The starting design is a helical minibinder of 79 residues that lays its first two helices against the target, an HTH hxlR-type domain-containing protein from Pseudomonadota.

Target sequence: MRDVLDRIGDQWSMLVLSSLWEGTKRFNELGRQIGDISKQMLSRTLRRLEQDGFVRRTVYAEVPPRVEYELTDLGRSFMEPMRALVVWADENHAAIRAARNHYQD

Starting design: MSSFFLDTTRYLIREARFAAERMAREGASRAFIEELEKAVRELIKAEERFAALHPDADPDEIRSQIDALREILEILARQ

Folding the sequences together gives this model.
Amino acid sequence: MRDVLDRIGDQWSMLVLSSLWEGTKRFNELGRQIGDISKQMLSRTLRRLEQDGFVRRTVYAEVPPRVEYELTDLGRSFMEPMRALVVWADENHAAIRAARNHYQD
Amino acid sequence: MSSFFLDTTRYLIREARFAAERMAREGASRAFIEELEKAVRELIKAEERFAALHPDADPDEIRSQIDALREILEILARQ
């Protein structure tokens, strides 16, 4: 999965969208689920996705403020064809890896 | 300025074309051809929705991407 996302050239955006497919999340939840993204990169990624209309950001007035992120309707409608094409790419890459592993004996 | 949508769809178009050209050379099951056709048609719909929501976002790139997707459908239709 991550190898295919590297070819997209914005793997962080895809990981954030995939995480939000599961439901609304806070910033630190996203960071933990993705694992190896810096806070600076996560913030930039979320800003770009919000700007494109894929992610909605909601700020609750608290101390410190609570911020939540979720997919918009546009974000969900884009993810359907994207997931289909990514699954196809993973299956083709897995078949190549399986054939190579078969000959390692 | 590139957007996530346009960068991602550019990559997906390259992968779909590679797959369609491989299917044309080597043959493929009807199920695989139909799955790729469906994904390409859905991506055209997503391009059209994005263009409607972002009327000033690089309309030449969007048009070029839709044209490429339609070309891929033509390749698949010959199978």

On the binder's first helix, Phe4 sits in a largely hydrophobic pocket, while Phe5, Thr8 and Thr9 gather around the target's Phe78. The second helix covers the target's Leu74, Pro81 and Leu85, and the following loop reaches its Asp52. Every structure and binding effect here is computed rather than measured, so any could be mistaken.

## Mutant 1: Y11S

Q: Tyr11, on the binder's first helix, rests against the target's Val4, Arg7 and Ile8. True or false: Y11S would boost the predicted affinity.

A: False; predicted affinity stays level, and the parent sequence stands. Serine loses the target's Val4 and Arg7 but still touches Ile8 and hydrogen-bonds to its backbone. That bond, with new packing by the binder's Thr8 and Leu12, may offset the missing ring.

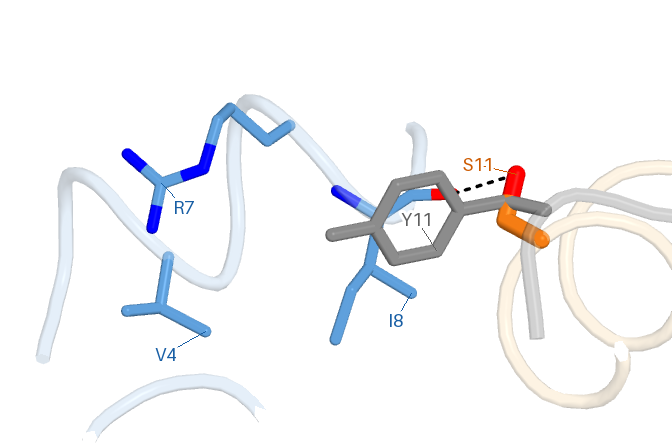
Y11S beside the target's Val4, Arg7 and Ile8, with the old side chain gray, the new one orange and target residues blue. Only one of the repeated predictions is pictured each time, with dashes for its possible hydrogen bonds; only those that persist from model to model count as bonds in the text.

## Mutant 2: F32R

Q: Phe32, on the binder's second helix, makes no lasting contact with the target. Tighter or looser binding after F32R?

A: Much tighter, by prediction, and this mutant becomes the parent sequence. Arg32 lies against the target's Trp88 and forms a salt bridge with its Glu91. Arginine probably suits the spot because its long side chain can cover an aromatic ring while delivering a positive charge. The binder's Tyr11 and Glu15 also gain contact with the target's Ala89.

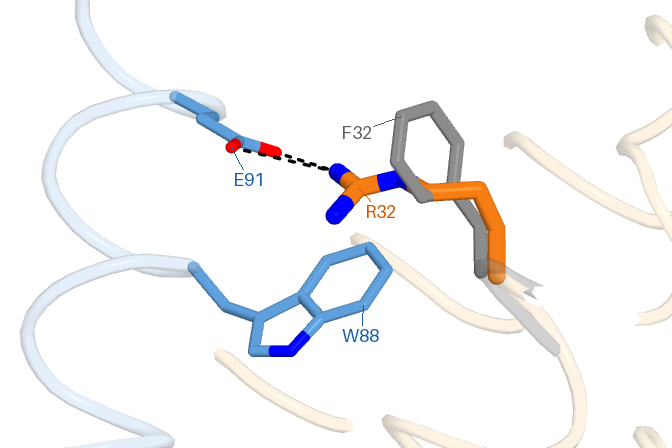
F32R near the target's Trp88 and Glu91, with the old binder laid onto the new pose.

## Mutant 3: F18Y

Q: Phe18, on the binder's first helix, touches the target's Asn92 and Ile96. What does F18Y do to the strength of the complex?

A: Nothing notable in the prediction, so phenylalanine stays. Tyrosine meets the same residues, and its added hydroxyl appears to find no useful partner.

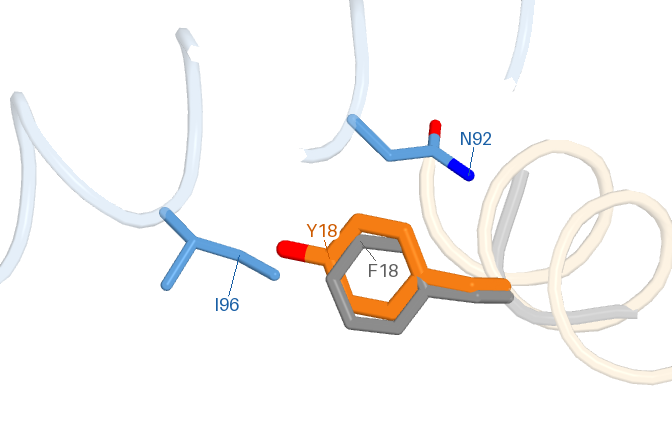
F18Y beside the target's Asn92 and Ile96.

## Mutant 4: E42D

Q: Glu42, on the binder's second helix, leans on the target's Pro81. How does E42D alter the way the binder recognises the target?

A: Predicted recognition improves, and the edit joins the parent sequence. Aspartate keeps the charge and the proline contact with a side chain one carbon shorter. Elsewhere, the binder's Phe50 picks up the target's Phe54. The helix may settle a little differently, but the local contacts do not explain the gain.

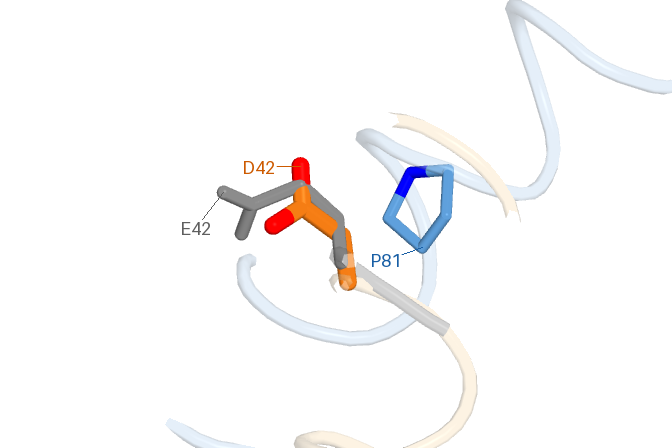
E42D next to the target's Pro81.

## Mutant 5: F18R

Q: The binder's Phe18 offers an uncharged ring to the target's Asn92 and Ile96. What's the likely effect of F18R?

A: Likely no real change in computed binding, and the edit is dropped. Arginine only grazes Asn92 and leaves Ile96, suggesting that the ring's packing on these target residues contributes little.

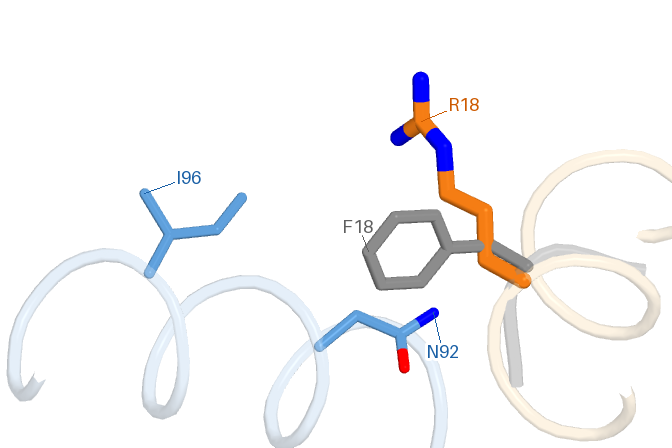
F18R with the target's Asn92 and Ile96.

## Mutant 6: F18K

Q: Now a flexible lysine replaces that same binder ring beside the target's Asn92 and Ile96. True or false: F18K would raise the modelled affinity.

A: False; modelled affinity holds steady, and the parent sequence is unchanged. Lysine just brushes the target's Asn92, which gains a hydrogen bond from the binder's Arg22. Position 18 seems to accept aromatic and positively charged side chains alike.

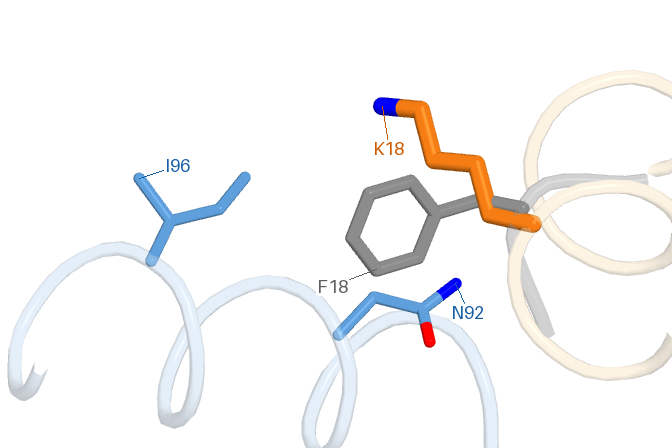
F18K alongside the target's Asn92 and Ile96.

## Mutant 7: F4I

Q: Phe4, early in the binder's first helix, nestles among the target's Asp10, Ser13, Met14, Leu17, Leu49, Phe54 and Phe78. Tighter or looser binding after F4I?

A: Neither, really, as computed, and Phe4 remains. Isoleucine no longer reaches the target's Leu17, Leu49 or Phe78 but holds the others. A smaller hydrophobic group may be enough, though the contacts leave it unclear why the loss costs so little.

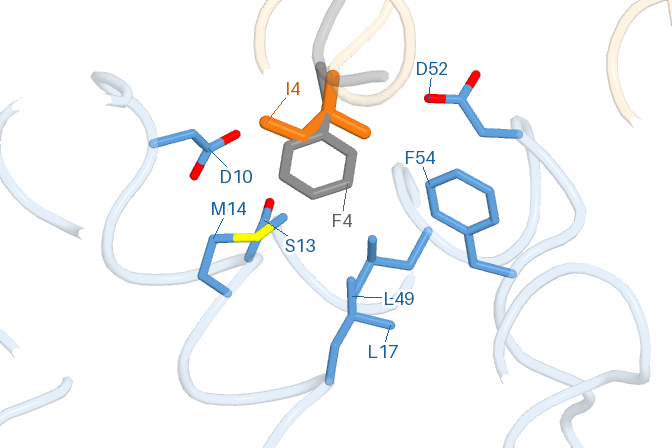
F4I among the target's Asp10, Ser13, Met14, Leu17, Leu49, Asp52 and Phe54.

## Mutant 8: R70E

Q: Arg70, on the binder's third helix, has no regular partner on the target. What does R70E do to the strength of the complex?

A: Nothing notable is predicted, and the edit is left behind. Glutamate does not engage the target either, so the reversed charge is probably too remote to matter.

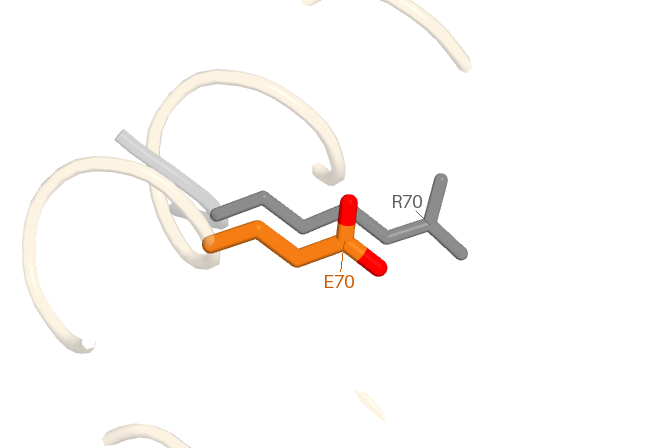
R70E, with no target residue near enough to be drawn.

## Mutant 9: A46V

Q: Ala46, on the binder's second helix, touches the target's Phe78. How does A46V alter recognition of the target?

A: Recognition improves in the prediction, and Val46 is carried forward. Valine reaches the target's Ser77 as well as Phe78, plausibly filling space that alanine leaves open. The binder's Ser2 and Ser3 also gain hydrogen bonds to the target's Arg48 and Asp52, respectively, while some second-helix contacts lapse, so the benefit may not be wholly local.

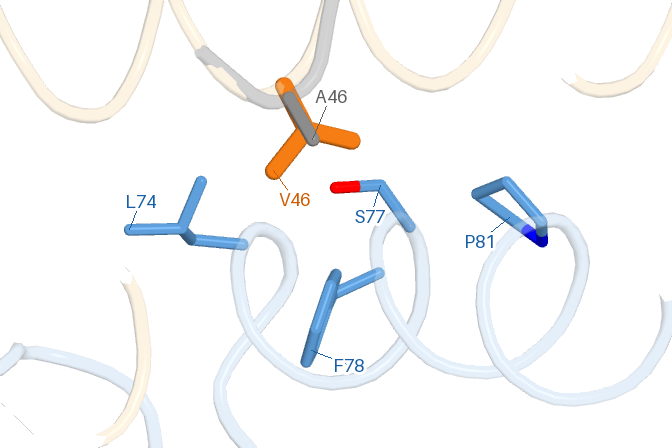
A46V amid the target's Leu74, Ser77, Phe78 and Pro81.

## Mutant 10: Y11F

Q: The binder's Tyr11 now lies against the target's Val4, Arg7, Ile8 and Ala89. What's the likely effect of removing its hydroxyl with Y11F?

A: Likely no real change in predicted binding, so tyrosine is retained. Phenylalanine keeps all those partners. The hydroxyl looks dispensable, and the earlier serine mutant suggests that even the ring can be replaced.

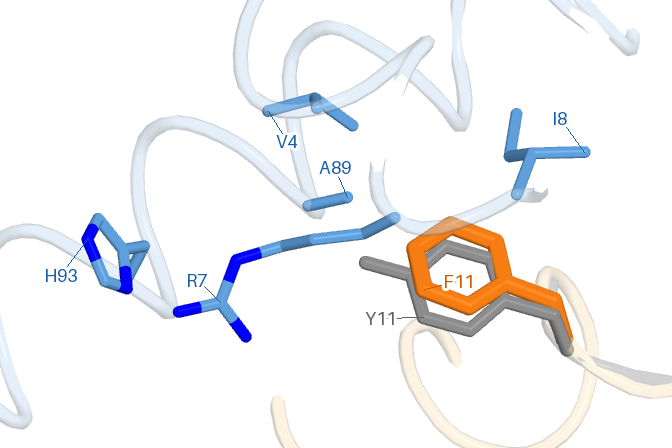
Y11F with the target's Val4, Arg7, Ile8, Ala89 and His93.

## Mutant 11: V46I

Q: The binder's Val46 sits on the target's Ser77 and Phe78. True or false: adding a carbon with V46I would boost the computed affinity.

A: False; computed affinity stays level, and the parent sequence keeps valine. Isoleucine touches the same pair, so valine may already supply the bulk that is useful here.

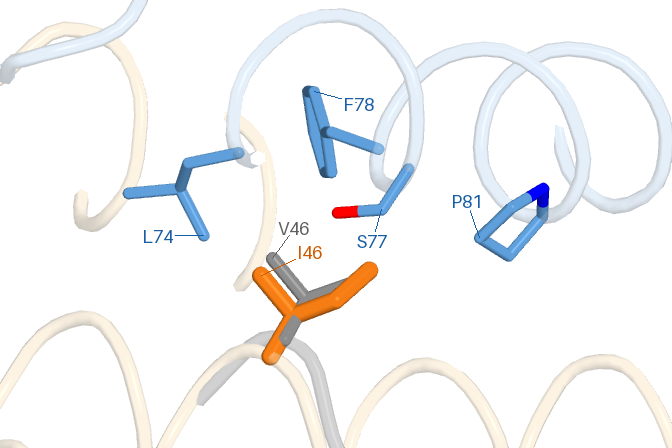
V46I near the target's Leu74, Ser77, Phe78 and Pro81.

## Mutant 12: H54N

Q: His54, in the loop after the binder's second helix, rests on the target's Asp52 and hydrogen-bonds to its backbone. Tighter or looser binding after H54N?

A: Neither, really, in the prediction, and histidine stays. Asparagine gives up the packing but preserves the hydrogen bond. Its amide can donate a bond at about the same reach as a histidine ring nitrogen, which may be what counts.

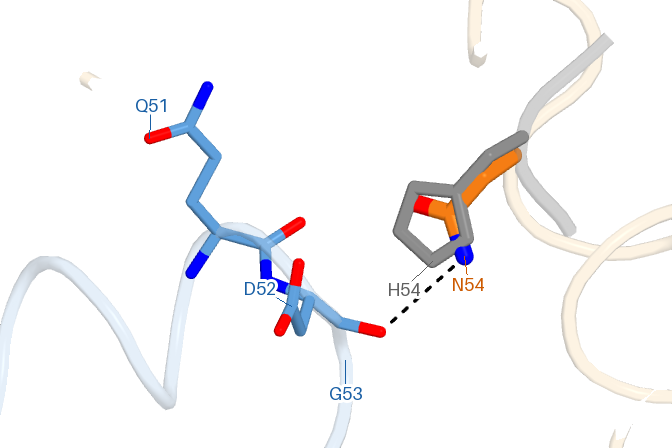
H54N beside the target's Gln51, Asp52 and Gly53.

## Mutant 13: D42P

Q: The binder's Asp42 touches the target's Pro81 and lies near its Glu80, another negative charge. What does D42P do to the strength of the complex?

A: It weakens the modelled complex, and the edit is discarded. Proline still meets the target's Pro81, but contacts rearrange elsewhere: the binder's Tyr11 loses the target's Ala89, and the binder's Leu53 loses the target's Leu74. Lacking a backbone amide hydrogen, proline probably distorts the second helix, outweighing any relief from charge repulsion.

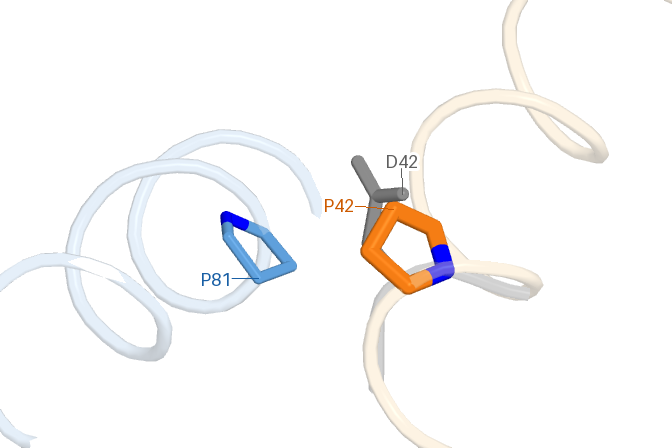
D42P against the target's Pro81.

## Mutant 14: M23I

Q: Met23, late in the binder's first helix, contacts the target's Trp88. How does M23I alter the way the binder recognises the target?

A: Predicted recognition is unchanged, as is the parent sequence. Isoleucine also rests on the tryptophan, which seems to accept either hydrophobic shape.

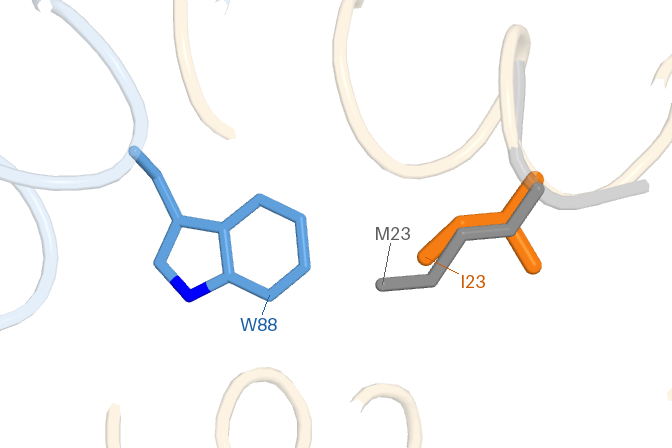
M23I beside the target's Trp88.

## Mutant 15: F5W

Q: Phe5, on the binder's first helix, fits against the target's Phe54 and Phe78, and its backbone hydrogen-bonds to the target's Asp52. What's the likely effect of F5W?

A: Likely a loss in binding, as computed, so Phe5 is kept. Tryptophan holds the target's Phe54 but loses Phe78 and the backbone bond. Hydrogen bonds from the binder's Ser2 and Ser3 go too. The larger ring probably fits poorly and nudges the start of the binder out of place.

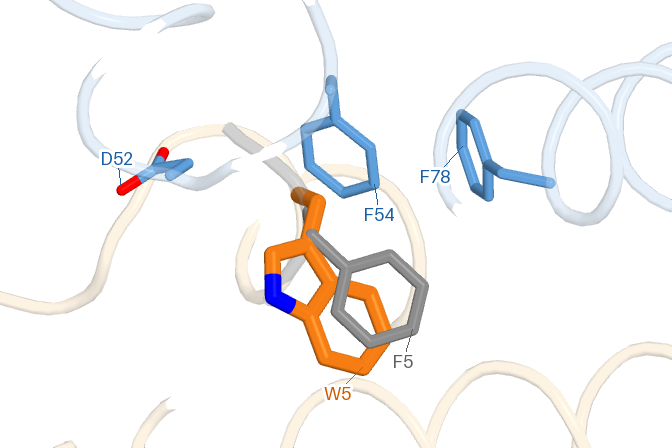
F5W with the target's Asp52, Phe54 and Phe78.

## Mutant 16: H54K

Q: The binder's His54 touches the target's acidic Asp52 and bonds to its backbone. True or false: bringing in a positive charge with H54K would boost the predicted affinity.

A: False; predicted affinity falls sharply, and the parent sequence stands. Lysine finds no stable contact, and the binder shifts on the target, bringing its own Asp7 near the like-charged target Asp10. Since asparagine keeps the bond to the backbone and is tolerated, losing that bond is a plausible cause.

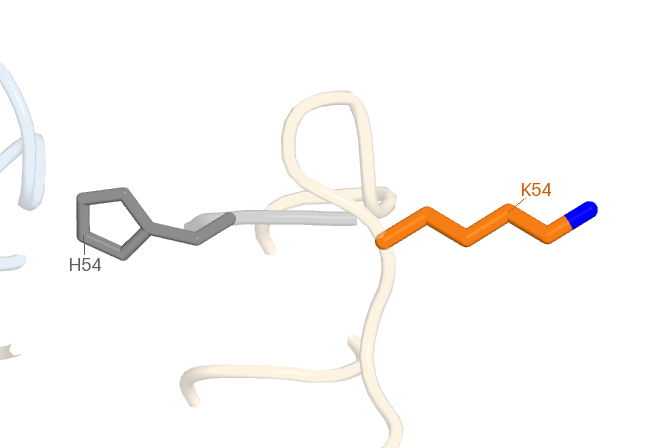
H54K, with the old binder laid onto the new pose and no target residue close enough to draw.

## Mutant 17: D42I

Q: The binder's Asp42 still sits on the target's Pro81, close to its Glu80. Tighter or looser binding after D42I?

A: Neither, really, by prediction, so aspartate remains. Isoleucine removes the like-charge pairing and touches both target residues. A negative charge thus seems unnecessary here, and proline's penalty looks more like a backbone effect.

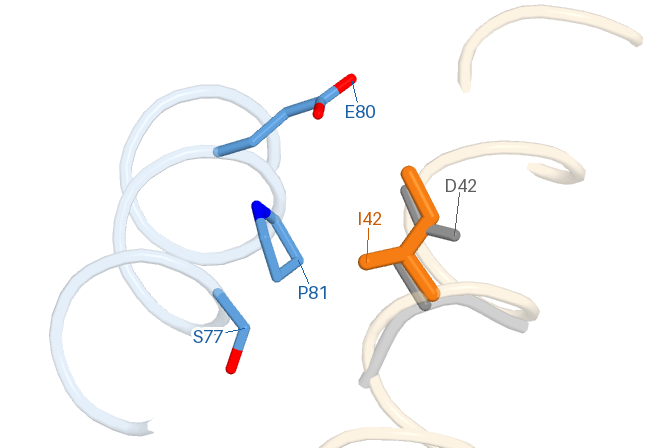
D42I near the target's Ser77, Glu80 and Pro81.

## What the target wants

The best design overall carries F32R/E42D/A46V and is predicted to bind far better than the start, with a confidently modelled interface.

Final design: MSSFFLDTTRYLIREARFAAERMAREGASRARIEELEKAVRDLIKVEERFAALHPDADPDEIRSQIDALREILEILARQ

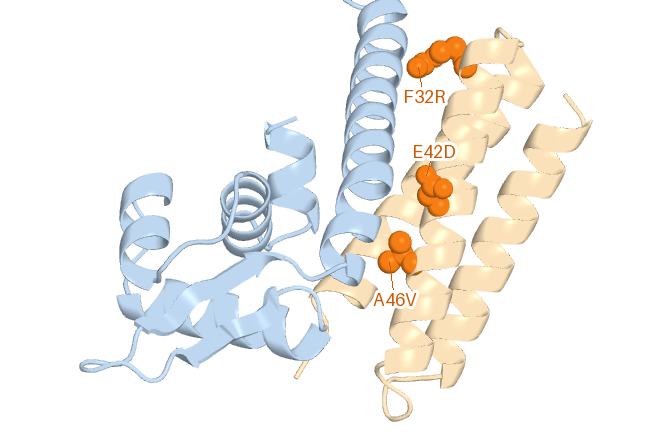
The whole final complex, with the target pale blue, the binder pale orange and side chains that differ from the start as orange spheres.

The predictions favor a binder that covers the target's hydrophobic surface from Phe54 and Phe78 to Leu85 and Trp88, with polar anchors at either end. On the binder's second helix, they favor arginine at 32 to engage the target's Trp88 and Glu91, and valine or isoleucine at 46 against its Ser77 and Phe78. At binder position 42, aspartate is preferred to glutamate, and isoleucine does about as well as aspartate.

Around the target's Asp52, they favor phenylalanine over tryptophan at binder position 5, and a compact hydrogen-bond donor, histidine or asparagine, at 54. Binder positions 4 and 23 accept isoleucine, while 11, 18 and the remote 70 tolerate the edits tried, so extensive contact alone does not mark a residue as essential. The predictions advise against extra bulk at 5, proline in the helix at 42 and, above all, lysine at 54.